# Mutating a minibinder against a Thermoproteota phosphoesterase

The target is a phosphoesterase from Thermoproteota.

Target sequence: MIFMLIGVVSDSHDNVSRLDQAVELLNDRGVDIVFHLGDIVSPFTLRVLGGLEAEVHVLYGNNDGDKLLLAHVAKENGLNIHEPPFTIEVSGYKVIAIHGWGSKEDTKYIVDSLAYSGRYDIVLYGHTHEVDVRKIGKTLVVNPGELHGYLSRKSTIAIIDLEKLSVEVVEL

Starting binder sequence: SNSMKFHVLDNGDTLVLVRRKLRPEDLSSDTKGAIIDEEAGYIYFWYLNGRQITEDEYYRLLAQ

This is the structural model for those sequences.
Amino acid sequence: MIFMLIGVVSDSHDNVSRLDQAVELLNDRGVDIVFHLGDIVSPFTLRVLGGLEAEVHVLYGNNDGDKLLLAHVAKENGLNIHEPPFTIEVSGYKVIAIHGWGSKEDTKYIVDSLAYSGRYDIVLYGHTHEVDVRKIGKTLVVNPGELHGYLSRKSTIAIIDLEKLSVEVVEL
Amino acid sequence: SNSMKFHVLDNGDTLVLVRRKLRPEDLSSDTKGAIIDEEAGYIYFWYLNGRQITEDEYYRLLAQ
């Protein structure tokens, strides 16, 4: 029997302190794979993810400007960085990760469409800065909320337990 | 720290366990199924689809 814990973080916007806290928590929980769904912003902040013991996948967000520099820094720190959408199979579950774009409503329409397609087991998204945990058909939809905490006044991350298919949202 | 743990059941129902920091006003209120851990400084709530339920009902539904 294999346990698989997925960590999900988004919209850190150069809040290095909160990102450090997230790294410590995710390592303490023994998370196996982490998705950072974008808007990390600076290469200095990206380096913090290098402290994760997990396999790390980072998406470019809307505010991640110098993609070549970010890709270089990611490689130096053992991080995998991607243009969204990004798909991967984790313990037999089909995961699609996006950041989002435009209005919150437009992002949720796209997310809902992906979930209703039936092609994925898990849809991960950010951008809206709002926690969202739902099931559409058989598809689990997760937005971890914003890490930076400035807009919602809450700094959050999510941990998905693939055995139970449960989601824990933790406020830092 | 505060947390919310979501279990989405096969029928689409969502169970949520909320843990948050205890506030002084929580001690003077009817908890209505919440549980206070004064030593740890937390209060716990259980929900089905946004409706507060008891701890016992939560675990019965989860164990189905």

All structures and binding effects described here are computed predictions, not experimental measurements.

## F6L and H7G

The mutant carrying F6L and H7G is predicted to bind more weakly than the starting design, which we keep. Both positions lie in the binder's first strand. Originally, F6 packs against the target's V133, V167 and V169 and forms a backbone hydrogen bond with V167, while H7 rests on the target's S166.

The mutant has no reliable bound pose, so we cannot read its contacts. Leucine offers the valines less surface than an aromatic ring, and glycine removes a side chain and tends to loosen a strand. Either change could be responsible.

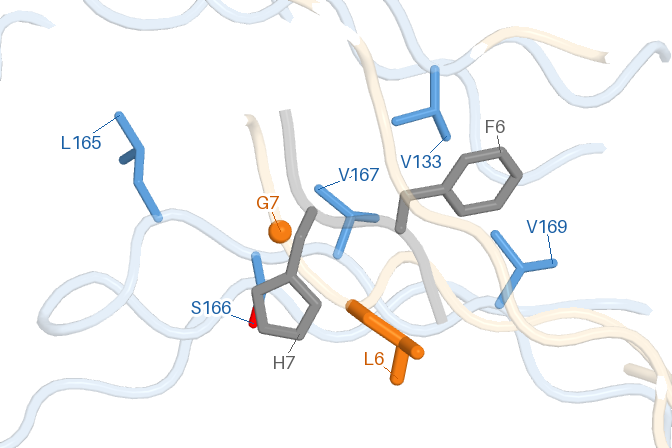
F6L and H7G laid onto the earlier design's pose near the target's V133, S166, V167 and V169, with old side chains in gray, new ones in orange and target residues in blue. The close-ups each come from a single predicted structure, whose polar contacts are dashed; only those that persist from model to model count as bonds in the text.

## L9R

If L9R is introduced, predicted binding stays about the same, and the mutation is not kept. Position 9 is in the binder's first strand, where leucine and arginine alike only graze the target's K135. Elsewhere, the binder's D10 gains a salt bridge with K135, while its K5 comes close to the like-charged K164 of the target. These effects may offset each other, or both may be small.

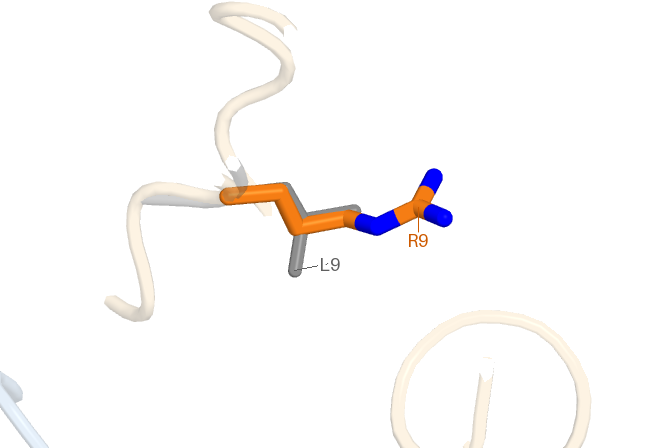
L9R, with no target residue near enough to be drawn.

## F6H

Were the binder to take on F6H, the predicted result would be a loss of binding, so the starting design stays. The ring of F6 lies against three target valines, and with histidine in its place the complex cannot be modelled with confidence.

This time position 6 changes alone. Histidine is aromatic too, but it is smaller and its nitrogens prefer hydrogen-bond partners, which valine side chains cannot supply. We can infer that this patch favors a large nonpolar group, and that a ring alone is not enough.

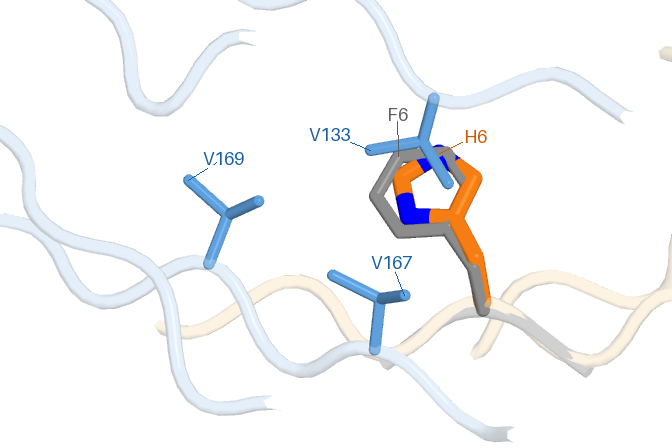
F6H laid onto the earlier design's pose, beside the target's V133, V167 and V169.

## N2L

N2L likely leaves complex formation unaffected in the model, and it is not carried forward. The binder's N2, in the loop before the first strand, packs on the target's E171 and makes both a backbone and a side-chain hydrogen bond with it. Leucine keeps the packing and the backbone bond but loses the side-chain bond.

Meanwhile, the binder's S3 gains a hydrogen bond to the target's E168, and its D10 forms a salt bridge with the target's K135. Either these compensate, or the asparagine's side-chain bond contributes little.

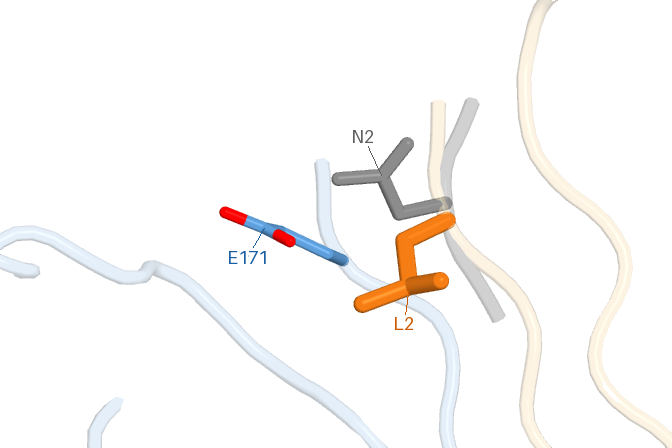
N2L next to the target's E171.

## K5R and F6L

The combination of K5R and F6L appears detrimental to predicted binding, and we again keep the starting design. The binder's K5 originally packs on the target's E168, with F6 beside it on the valine patch. The mutant yields no dependable pose.

Lysine to arginine preserves the charge, so it is tempting to blame the lost ring. F6L is also shared with the first mutant, but it has a companion mutation both times, so it remains only a suspect.

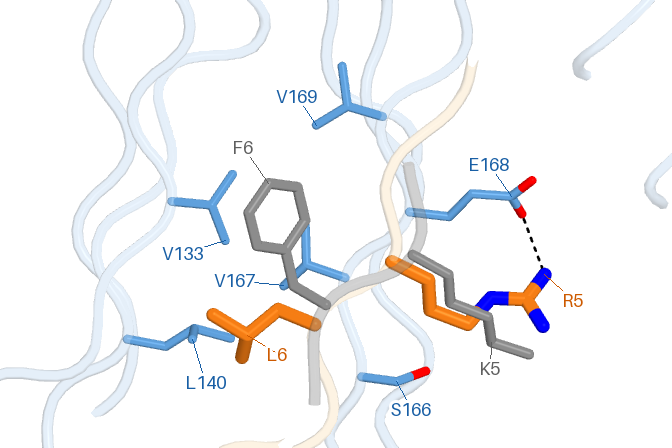
K5R and F6L near the target's V133, V167, E168 and V169.

## M4R

The M4R mutant is predicted to bind more strongly than the starting design and becomes the best design so far. Position 4, in the binder's first strand, forms a backbone hydrogen bond with the target's V169 whether it holds methionine or arginine. The new contacts belong to its neighbor S3, which now packs on the target's E168 and hydrogen-bonds to it.

Arginine may help the strand settle against this acidic stretch of the target. However, the same S3 hydrogen bond appears with N2L without any benefit, so the contacts do not fully explain the gain.

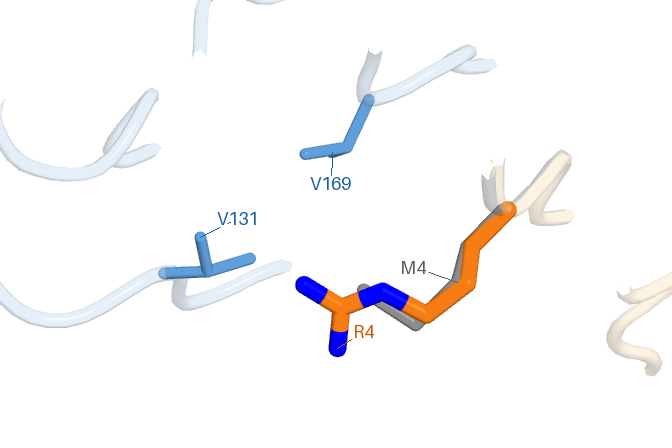
M4R beside the target's V131 and V169.

## S1Q and K5L

If S1Q and K5L are introduced together, binding is expected to improve, and this mutant becomes the best design so far. At the binder's N-terminus, S1 only brushes the target's V170 and E171, whereas the longer glutamine packs on V170. In the strand, K5 makes only glancing contact with the target's S166, V167 and E168 in the M4R design, whereas leucine packs on E168.

Leucine can lie against a glutamate because the stem of that side chain is nonpolar. Closer packing at both positions plausibly outweighs what the binder's S3 loses here: its hydrogen bond to E168 and its packing on V170. We cannot divide the credit between the two mutations.

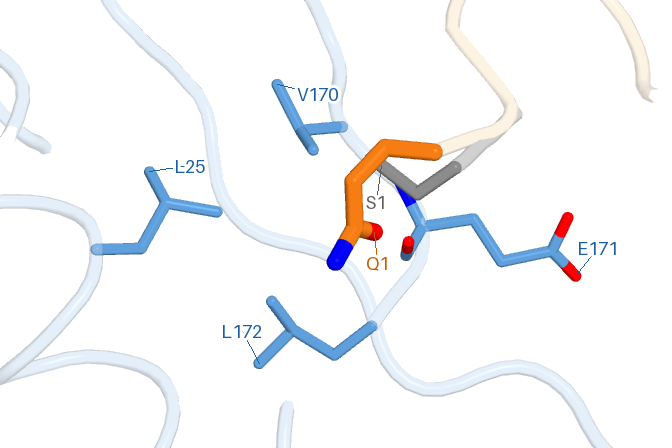
S1Q near the target's L25, V170, E171 and L172.

## V8P

Were the binder to take on V8P, the model would predict an improvement in binding, so we add it to the best design so far. V8, toward the far end of the binder's first strand, packs on the target's K135. Proline keeps that contact and also reaches the target's L140.

Proline often disrupts strands because it has no backbone NH to donate. Here, though, the backbone bonds to the target come from earlier binder positions, namely 2, 4 and 6. The compact ring may suit the nonpolar surface of L140 and the K135 stem, while also stiffening the chain.

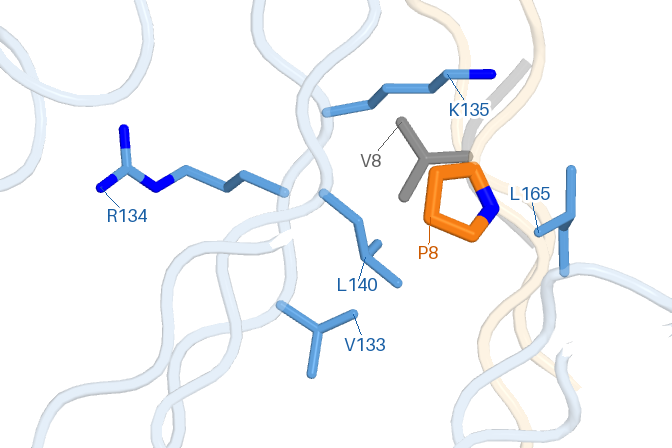
V8P with the target's V133, R134, K135, L140 and L165.

## R4I

R4I likely disfavors complex formation in the model, so R4 stays. Isoleucine preserves the backbone hydrogen bond with the target's V169, and the binder's H7 even gains a hydrogen bond to the backbone of the target's K164.

The contacts do not account for this loss. Arginine has now outperformed two nonpolar residues, methionine and isoleucine, which suggests that hydrophobicity is not what position 4 needs.

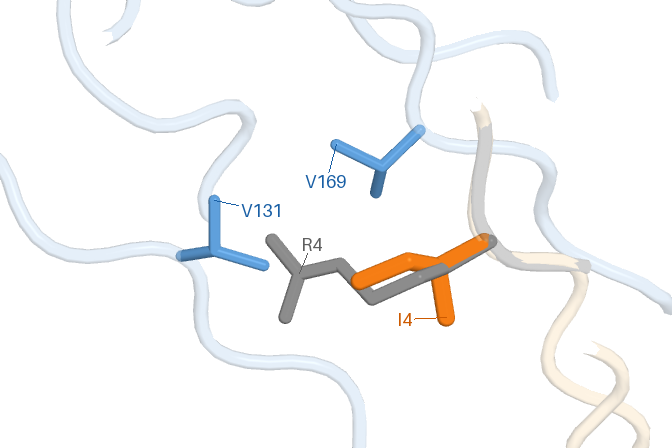
R4I beside the target's V131 and V169.

## L9R, I35T and W46Y

The combination of L9R, I35T and W46Y appears beneficial to predicted binding, and all three join the best design so far. Position 9 still only skims the target's K135. Positions 35 and 46, in the binder's third and fourth strands, make no lasting contact with the target before or after. The binder's N2 actually loses its side-chain hydrogen bond to the target's E171.

Nothing at the interface explains the improvement. Each mutation makes its position more polar, which might affect the binder's own fold or surface. L9R alone made little difference in the starting design, but the background has since changed, so no single mutation can be credited.

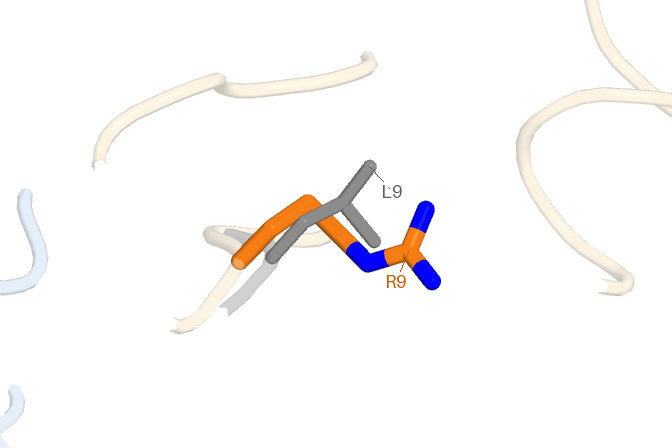
L9R, shown without target residues because none lies close enough.

## L5K and D10E

The mutant with L5K and D10E loses predicted binding strength against the best design so far, and neither mutation is kept. L5 packs on the target's E168, while the restored lysine makes only faint contact with V167 and E168. The binder's D10, in the loop after the first strand, has by now a salt bridge with the target's K135. Glutamate packs on K135 without forming that bridge.

Both mutations look sensible on charge alone, yet neither produces an ion pair. Opposite charges also need the right geometry, and either lost interaction could contribute to the decline.

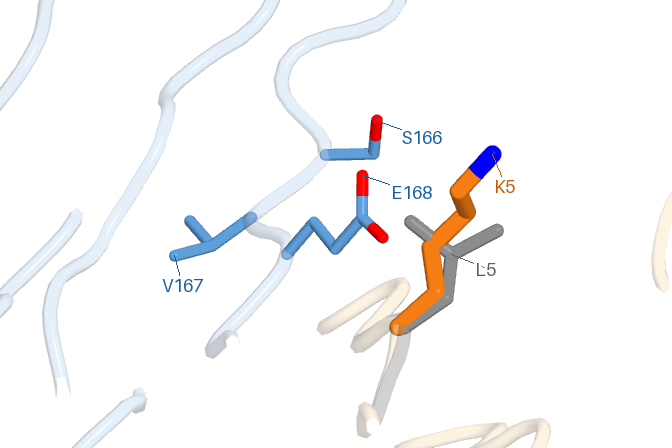
L5K near the target's S166, V167 and E168.

## Q1E and D10E

If Q1E and D10E are introduced, modelled binding stays about the same, so the best design so far is unchanged. Glutamate at the binder's position 1 packs on the target's V170, as glutamine does, and adds a salt bridge with R29 on a target helix. At position 10, the salt bridge with the target's K135 gives way to a marginal contact. The binder's F6 also stops packing on the target's V167.

One salt bridge may simply be traded for another. Alternatively, both may be worth little, as is common for ion pairs exposed to water.

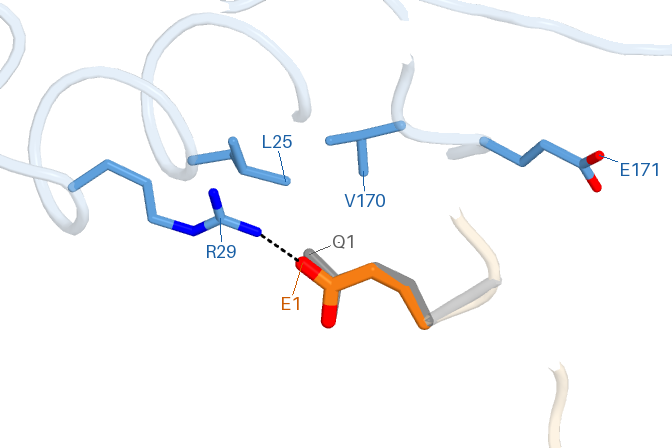
Q1E with the target's L25, R29, V170 and E171.

## S3G

Were the binder to take on S3G, the predicted result would be a large loss of binding, so S3 stays. In the best design so far, this first-strand serine once more hydrogen-bonds to the target's E168 and packs on E168 and V170. Glycine only grazes the target's V169, V170 and E171. Farther along, the binder's H7 loses its packing on the target's S166.

A serine hydroxyl is a good partner for a carboxylate, and glycine has no side chain to replace it. Glycine also makes the backbone more flexible. The change four residues away suggests that the whole strand may sit less securely.

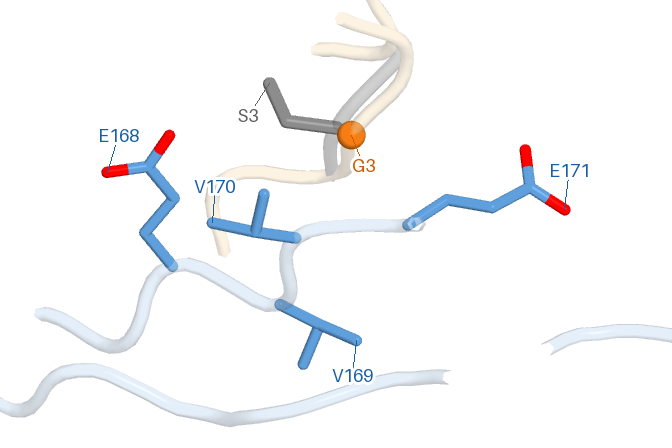
S3G facing the target's E168, V169, V170 and E171.

## P8I

P8I likely disfavors complex formation, according to the prediction, and we keep P8. Proline packs on the target's K135 and L140, whereas isoleucine packs on R134 and K135 and misses L140. The binder also loses the packing of S3 on the target's V170 and the salt bridge from D10 to K135.

Valine and isoleucine are both branched strand formers, yet neither packs on L140 and both rank below proline. Shape and backbone restraint therefore seem to matter more here than nonpolar bulk.

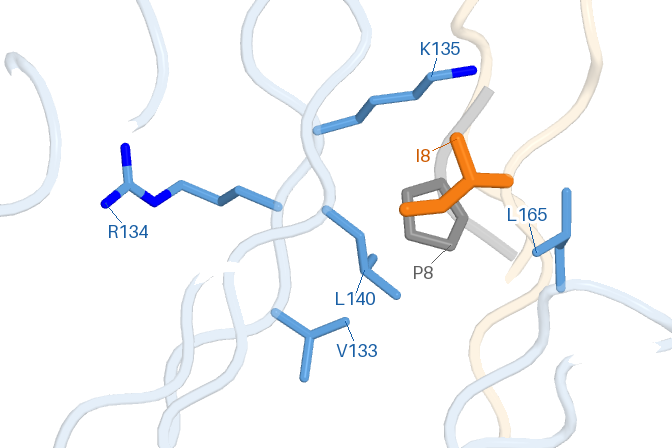
P8I near the target's R134, K135 and L140.

## H7Y

H7Y appears inconsequential for predicted binding and is not carried forward. Histidine and tyrosine at this first-strand position both pack on the target's S166, and no other contact changes. A small polar serine probably offers little extra surface for the larger ring to use.

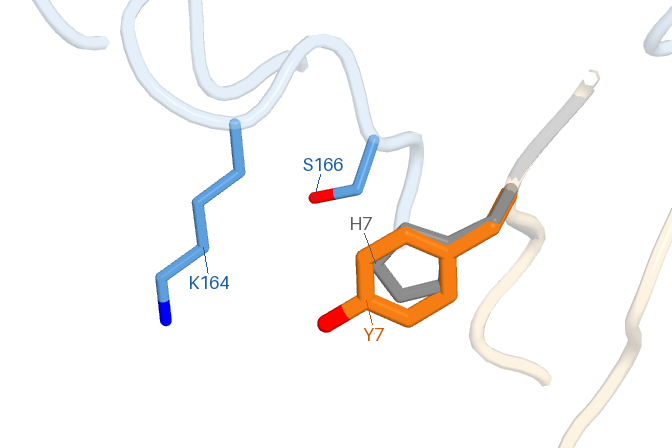
H7Y beside the target's K164 and S166.

## R4K and L5R

The mutant with R4K and L5R is predicted to bind more weakly than the best design so far, so both are dropped. Lysine at the binder's position 4 retains the backbone hydrogen bond with the target's V169. At position 5, arginine replaces leucine's packing on the target's E168 with a salt bridge.

A new salt bridge does not guarantee a better design, since both charges must give up some water to pair. Every mutant that puts lysine or arginine in place of the residue at position 5 has fared worse, though always alongside another mutation. Here, lysine may also be an imperfect substitute for R4.

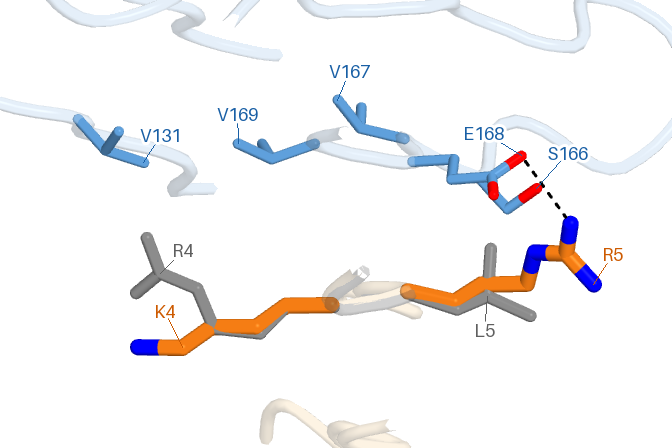
R4K and L5R along the target's V131, S166, V167, E168 and V169.

## F6L

If F6L is introduced alone, binding is predicted to weaken, so F6 stays. Leucine keeps the backbone hydrogen bond with the target's V167 and still packs on V133, but it loses the packing on V167 and V169.

This isolates the mutation we suspected earlier. Leucine is nonpolar but apparently too small to span the valine patch, and histidine is both smaller and more polar than phenylalanine. Together they suggest that the site needs a broad hydrophobic face.

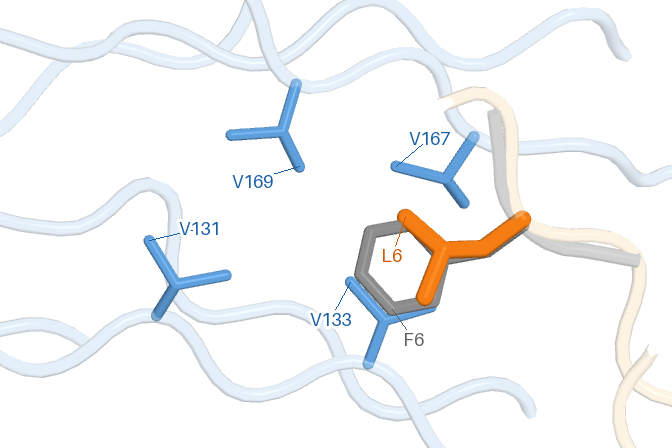
F6L against the target's V131, V133, V167 and V169.

## The final design

The best design overall carries S1Q, M4R, K5L, V8P, L9R, I35T and W46Y. Its predicted binding is far better than that of the starting design, and its interface is modelled with confidence.

Final binder sequence: QNSRLFHPRDNGDTLVLVRRKLRPEDLSSDTKGATIDEEAGYIYFYYLNGRQITEDEYYRLLAQ

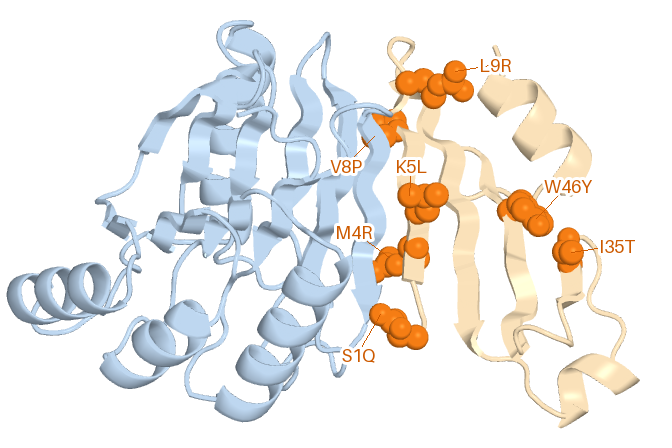
The final complex, with the target in pale blue, the binder in pale orange and the side chains that differ from the start as orange spheres.

## What this target wants from a binder

The predictions favor a binder whose first strand pairs with the target's strand, through backbone hydrogen bonds from binder positions 2, 4 and 6 to the target's E171, V169 and V167. The clearest side-chain preferences are phenylalanine at position 6, covering the target's V133, V167 and V169, and serine at position 3, hydrogen-bonding to the target's E168. Proline is favored at position 8, against the target's K135 and L140, and arginine at position 4, for reasons the contacts leave unclear.

With less certainty, the predictions favor leucine at binder position 5, packed on the target's E168, and glutamine or glutamate at position 1, reaching the target's V170. Aspartate at position 10 pairs with the target's K135 where glutamate does not. Position 2 tolerates leucine, position 7 tyrosine and position 9 either leucine or arginine. T35 and Y46 lie away from the interface and are supported only as a group with R9.

The predictions argue against glycine in the pairing strand, especially at position 3, against smaller or more polar residues at position 6, and against isoleucine at position 4 or 8. They also give little reason to trade close packing for a salt bridge. The final design still leaves its R19 near the target's like-charged R29, a possible repulsion that none of these mutants tests.